A phenylalanine on a surface loop is the landmark of this site on the octopus large ribosomal subunit protein mL53, a component of the mitochondrial ribosome. The binder is a nanobody of 121 residues. Every structure and every effect on binding described here is inferred by computation, and none has been observed in an experiment.

The target sequence, which may be one domain of the protein: MAVTPVHITKQVIKRLSKVNLRPVKRIAFTFNPFVGDVISLRECLFHLNSRKILGTNPKVTMKVDVKSNLCDPVMEVNYNDDTTTLYKTKNLTSLEIIDNFLQNLDSKAVVEESPILTKKSKKRH

The starting nanobody: QVQLVESGGGLVQAGGSLRLSCTASGYISNLYDMAWYRQAPGKERELVAAILRGGIAVYADSVKGRFTISRDNTKNTVSLQMDSLKPEDTAVYYCNALEIDDSFRPIDSFWGQGTQVTVSS

Predicted structure:
């Protein structure tokens, strides 16, 4: 199984095509730009900071925290429900990070939609 | 090979403004990150502002709202507009170009010689 960088980028773009950042309060990226293991963090920052994706939630903040000393690269997502997910990106591909992020978004979008508002659907059982 | 030439540094009073400019002597595509770093005496070099691949502008917290990075690909120039300068902004400012392939892998890095910015109170 060979996964090329172009294939990963195309899959990330496809995964993000319908993303909605409404459940997200803040995304923070922390890294030292001179270390070599920030590739997946840079890719996530690139894709998530697009005008289309940011437009899904005008209130979201994107923060880049640049370190001059030794640090592990991290992407931290703070959600409106006060939960936090931290990705230690050094050993993860951008696709792995994005897939997990989208799973979290999907679970939090269901909670925010108010589960009772679809009474017609519930009546069929 | 890319050579970077900085200009625009100098001495300015607190509250003043300076505009730094960095011109590349070779072709610079949108695959390069362009950045300004600074280093004050006794401190480690730190990112001030960058334009990442895709046109993403990022800033250190200490300069947000006061500094603006811009890039003109037709002139191979990246600029840093520095407003509301504080004595804490005193440092040598370096232009950086990082060549990155289409998979976000760094290939090579180029630095300018640095330009001194001194902010007196």
């Amino acid at each position: 199984m060979a996964v090329t960088p172009v294939h990963i980028t195309k899959q990330v773009i496809k995964r993000l095509s319908k993303v909605n950042l409404r459940p997200v309060k803040r995304i923070a990226f922390t890294f030292n730009p001179f270390v070599g293991d920030v590739i997946s963090l840079r890719e996530c920052l690139f894709h998530l900071n697009s005008r289309k994706i940011l437009g899904t939630n005008p209130k979201v903040t994107m923060k880049v925290d640049v370190k001059s000393n030794l640090c592990d690269p991290v992407m931290e997502v703070n959600y409106n429900d006060d939960t936090t997910t931290l990705y230690k990106t050094k050993n993860l591909t951008s696709l792995e990070i994005i897939d997990n992020f989208l799973q979290n978004l999907d679970s939090k979008a269901v909670v925010e939609e108010s589960p009772i508002l679809t009474k017609k659907s519930k009546k069929r059982h | 090979q890319v050579q970077l030439v900085e200009s625009g540094g100098g001495l300015v009073q607190a509250g003043g403004s300076l505009r730094l400019s960095c011109t590349a002597s070779g072709y610079i595509s949108n695959l390069y990150d362009m950045a300004w770093y600074r280093q004050a005496p006794g401190k480690e070099r730190e990112l001030v502002a960058a334009i990442l691949r895709g046109g993403i502008a990022v800033y250190a917290d200490s300069v947000k709202g006061r500094f603006t990075i811009s890039r003109d690909n037709t002139k191979n120039t990246v600029s840093l507009q520095m407003d509301s300068l504080k004595p804490e902004d005193t440092a040598v400012y370096y232009c950086n170009a990082l060549e990155i392939d289409d998979s976000f892998r760094p290939i090579d890095s180029f630095w300018g010689q640095g330009t001194q910015v001194t902010v007196s109170s």

Residues are numbered sequentially along each chain, without an antibody numbering scheme. That phenylalanine is the target's F34, and the nanobody meets it with framework residues Y37 and W111. On a nearby target helix, R42 forms a salt bridge with the binder's D33, while L45 and N49 lie against the binder's I56. A target strand offers V64 and V66. Each trial edits the parent sequence, meaning the best design so far, and is compared with it.

The binder's D102, in CDR3, has no steady contact with the target. Is D102->Y predicted to favour binding or disfavour it? Neither, it seems, and the parent sequence stays. The tyrosine only grazes the target's T9. Binder residues L47 and L52 pick up contacts with the target's P33 and F31, but these bring no net benefit.

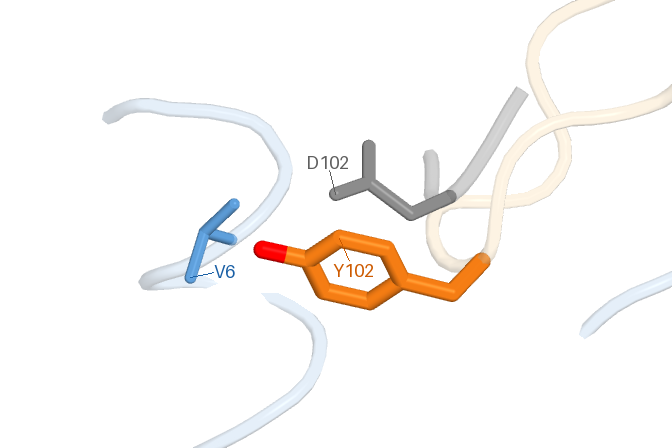
D102->Y near the target's V6, with the old side chain in gray, the new one in orange and the target in blue. The close-ups each come from a single predicted structure, whose polar contacts are dashed; only those that persist from model to model count as bonds in the text.

Also in CDR3, I100 brushes the target's R42. Is the I100->H variant expected to be a stronger binder than the parent sequence, or a weaker one? A stronger one, and the edit is carried forward. The histidine makes a hydrogen bond to R42, and the binder's P106 gains a contact with the target's V35. An uncharged histidine can accept a hydrogen bond from arginine, which isoleucine's side chain cannot, and that probably explains the gain.

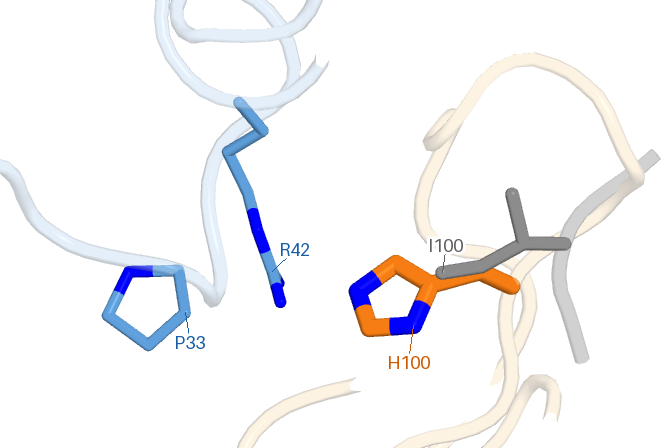
I100->H with the target's P33 and R42.

L31, in the binder's CDR1, makes no lasting contact with the target. Is the computed effect of L31->R on affinity positive, negative, or null? Negative, so leucine stays. The arginine finds no partner either, but the pose shifts. The binder's L98 and P106 lose contacts with the target's P33, V35 and G36, and the binder's D61 comes close to the like-charged target D65. New contacts with the target's R42 and P5 evidently do not compensate.

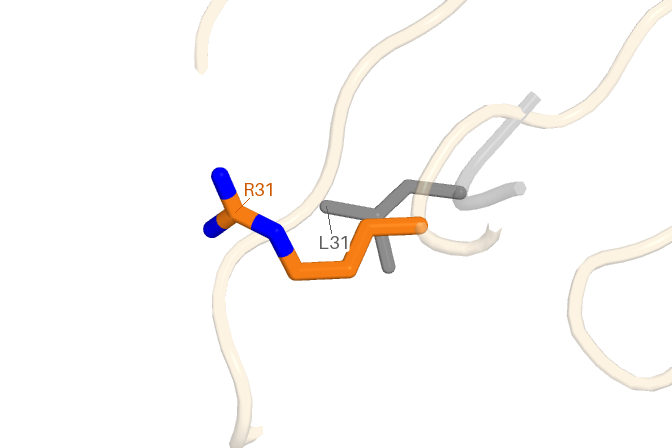
L31->R, with no target residue close enough to draw.

The binder's F104, in CDR3, lies across R42, E43 and F46 of the target helix. Does F104->H favour or disfavour binding in the model? It disfavours it heavily, and is dropped. The variant cannot be placed on the target with confidence, so there are no new contacts to interpret. Histidine is smaller and more polar than phenylalanine, and probably a poor cover for F46 and the hydrocarbon stems of the two charged residues.

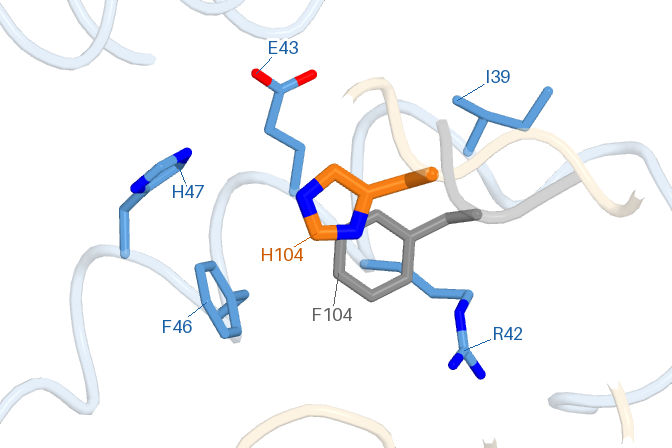
F104->H with the target's I39, R42, E43, F46 and H47.

In CDR2, V58 rests against the target's V64 and V66. Should we expect V58->A to give a stronger binder or a weaker one? A stronger one, and it joins the parent sequence. Alanine keeps the V64 contact and gives up V66. Less contact can go with a better fit: trimming the side chain may let the nanobody settle more comfortably against the strand.

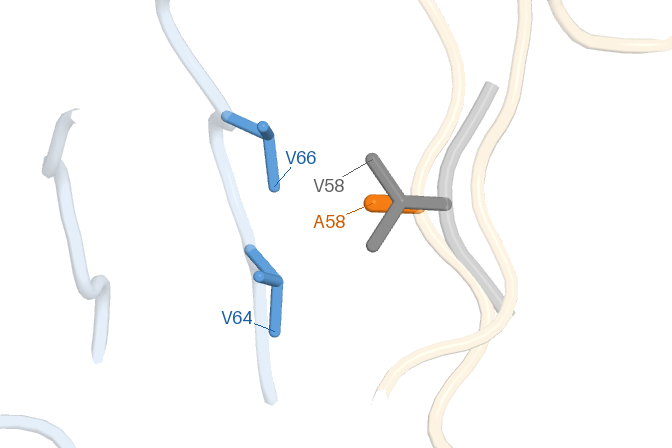
V58->A with the target's V64 and V66.

The binder's D102 still has no steady partner on the target. Is the predicted effect of D102->G positive, negative, or null? Essentially null, and aspartate remains. Glycine makes no lasting contact either. With an acid, a large aromatic and no side chain at all faring alike, this position appears to contribute little.

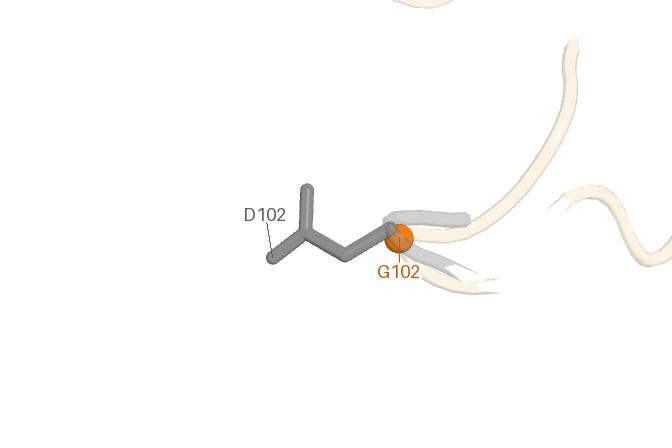
D102->G, with no target residue near enough to show.

The binder's A58 now touches the target's V64. Does A58->I help or hinder predicted binding? It hinders it, so alanine is kept. Isoleucine reaches both V64 and V66, as valine did, but the binder's L52 loses V66, H100 loses a hydrogen bond to the backbone of the target's P33, and P106 loses the target's F34. Alanine has outdone both branched side chains, which suggests that bulk here props the surfaces apart.

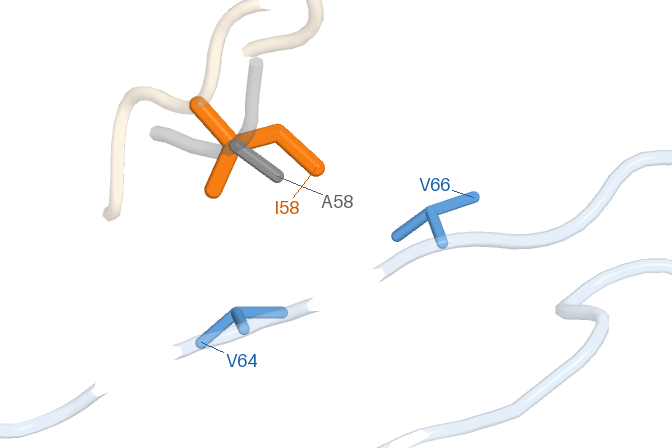
A58->I with the target's V64 and V66.

R53, in CDR2, makes only glancing contact with the target's R42 and F46. Is the R53->Y variant modelled as a stronger binder or a weaker one? A much weaker one, and it is discarded. The tyrosine does lie against F46, and the binder's I56 gains the target's V64, but H100 loses its hydrogen bonds to both R42 and the P33 backbone. Accommodating the rigid ring may cost the binder those polar anchors.

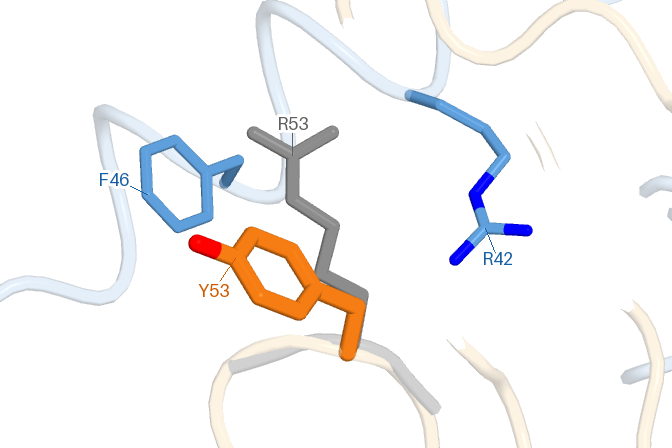
R53->Y with the target's R42 and F46.

Next door, the binder's G54 just reaches the target's F46. Is the expected effect of G54->R on affinity positive, negative, or null? Strongly negative, and glycine stays. Locally the arginine looks productive, hydrogen bonding to the F46 backbone and touching F46 and S50. Yet the binder's L52, H100 and P106 lose their holds on V66, the P33 backbone and F34, respectively. A side chain here may displace the rest of the interface.

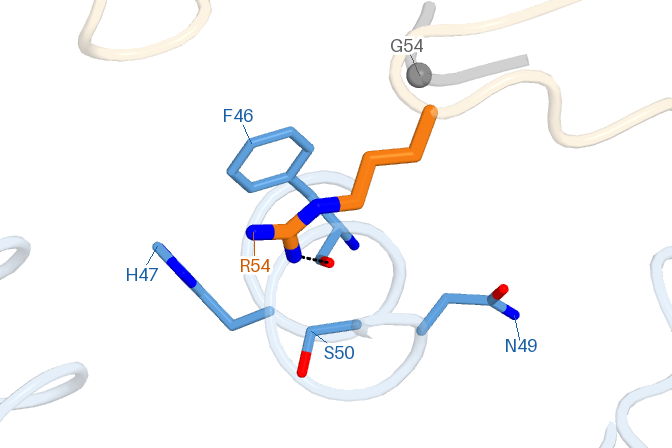
G54->R with the target's F46, H47, N49 and S50.

L98, in CDR3, nestles against the target's P33 and F34. Is L98->V predicted to favour binding or disfavour it? To disfavour it by a wide margin, so leucine remains. Valine holds F34 but no longer reaches P33, and the same three contacts made by the binder's L52, H100 and P106 disappear. Both side chains are hydrophobic, so the likely problem is shape: valine is shorter and branches closer to the backbone.

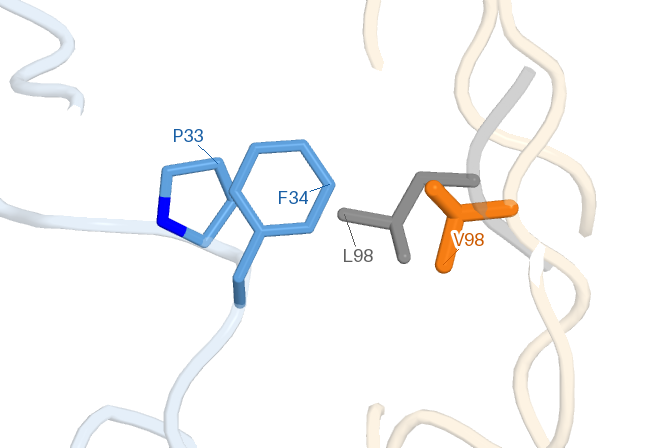
L98->V with the target's P33 and F34.

A57, in CDR2, has no steady contact with the target. Does the model make the A57->L variant a stronger binder or a weaker one? A stronger one, and it becomes the parent sequence. The leucine only skims the target's V64. It may add a little hydrophobic cover or steady the CDR2 region, but so light a contact does not really explain the gain.

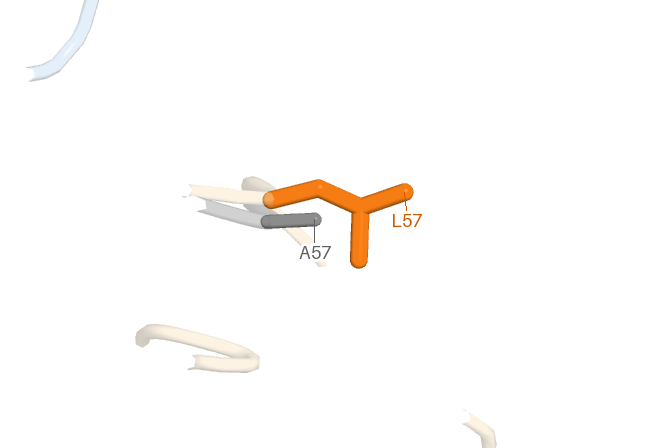
A57->L, with no target residue close enough to draw.

The binder's G54 still sits at the edge of the target's F46. Is the computed effect of G54->I positive, negative, or null? Negative, and severely so, which leaves glycine in place. No reliable binding arrangement emerges. A flexible, charged side chain and a branched, hydrophobic one have both done badly, suggesting that this spot lacks room or needs a backbone shape that glycine adopts most easily.

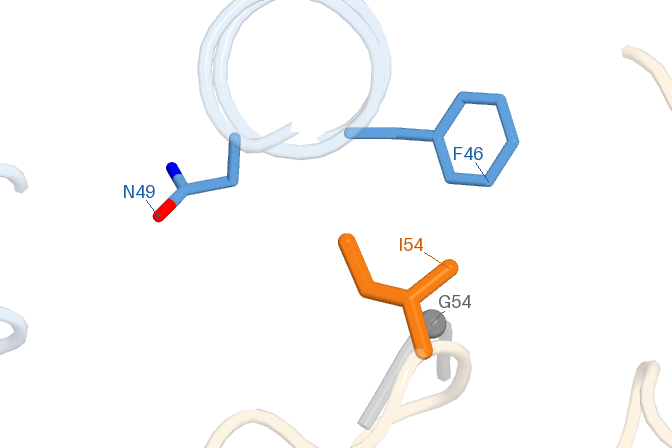
G54->I with the target's F46 and N49.

S109, in CDR3, touches the target's F34. Does S109->N favour or disfavour modelled binding? Neither, it seems, and the parent sequence is unchanged. Asparagine keeps the F34 contact. Both residues are fairly small and polar, and they appear to serve equally well beside the ring.

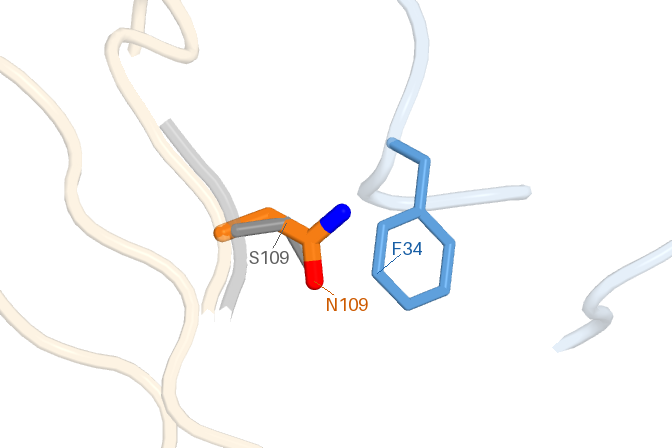
S109->N with the target's F34.

G55, in CDR2, has no lasting contact with the target. Is the G55->D variant predicted to be a stronger binder or a weaker one? Neither; it comes out about equal, and is not adopted. The aspartate also stays clear of the target. Unlike its neighbour G54, this glycine can give way to a side chain, perhaps because there is open space around it.

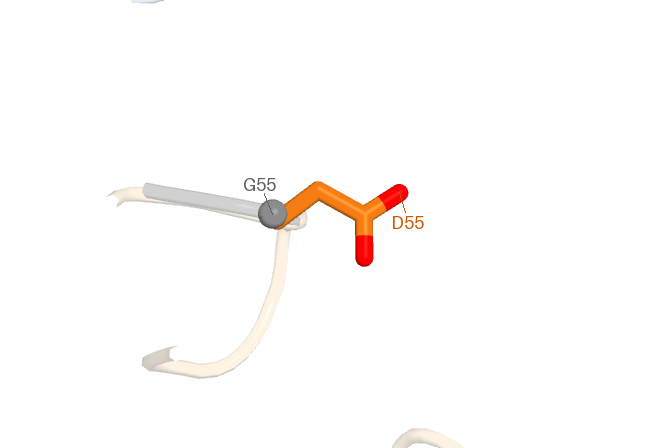
G55->D, with no target residue near enough to show.

N96, at the base of CDR3, lies against the target's F34. Is the expected effect of N96->F on affinity positive, negative, or null? Negative, so asparagine stays. The new ring touches F34, as the binder's D33 and A35 now do, and its L47 gains the target's P33. However, the binder's L98 loses P33, L52 loses V66, and D61 loses its salt bridge to the target's K63. The extra bulk probably rearranges an already well-filled pocket.

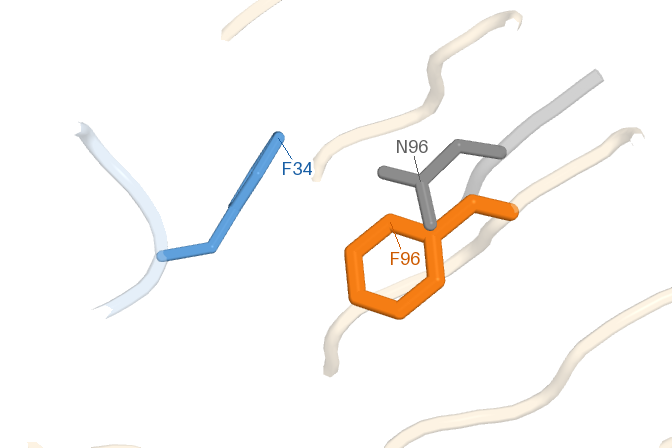
N96->F with the target's F34.

M34, in the binder's CDR1, makes no steady contact with the target. Does M34->L favour or disfavour predicted binding? Neither, apparently, and methionine is retained. Leucine makes no steady contact either. This position usually faces the core of a nanobody, where a hydrophobic residue of similar size could plausibly do the same job.

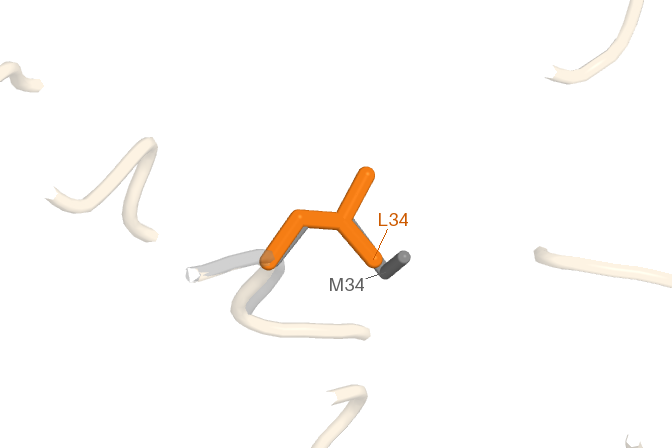
M34->L, with no target residue close enough to draw.

The best design overall carries A57->L + V58->A + I100->H. It is predicted to bind far better than the starting nanobody, and its interface is modelled with confidence.

Its sequence: QVQLVESGGGLVQAGGSLRLSCTASGYISNLYDMAWYRQAPGKERELVAAILRGGILAYADSVKGRFTISRDNTKNTVSLQMDSLKPEDTAVYYCNALEHDDSFRPIDSFWGQGTQVTVSS

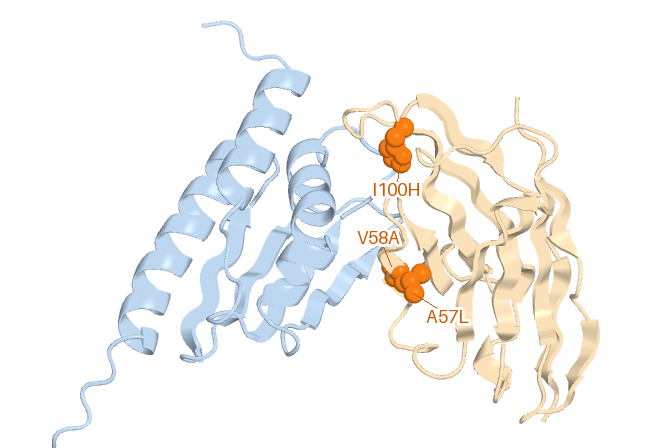
The whole final complex, with the target in pale blue, the binder in pale orange and the side chains that differ from the start as orange spheres.

So what does this target want from a binder? The predictions favour a close-fitting pocket around its F34, built from the binder's Y37, N96, L98, P106, S109 and W111. They prefer leucine's reach at 98, which also covers the target's P33, and a modest side chain at 96. Along the target helix, they favour phenylalanine at binder position 104, over R42, E43 and F46, and polar partners for R42: a hydrogen-bonding histidine at 100 alongside the salt bridge from D33, which was never varied.

At the target strand, the predictions favour a small alanine at binder position 58 against V64, with leucine beside it at 57. The binder's L47 and L52 cover V66, and its D61 pairs with K63, though these positions also went untested. Binder positions 34, 55, 102 and 109 tolerate the substitutions tried, without gaining from them.

The predictions argue against replacing the binder's G54, adding bulk at 58 or 96, shortening L98, or introducing arginine at 31, tyrosine at 53 or histidine at 104. Several of these edits make a new local contact while costing others across the interface, so a promising contact is best judged by whether the rest of the binder stays seated.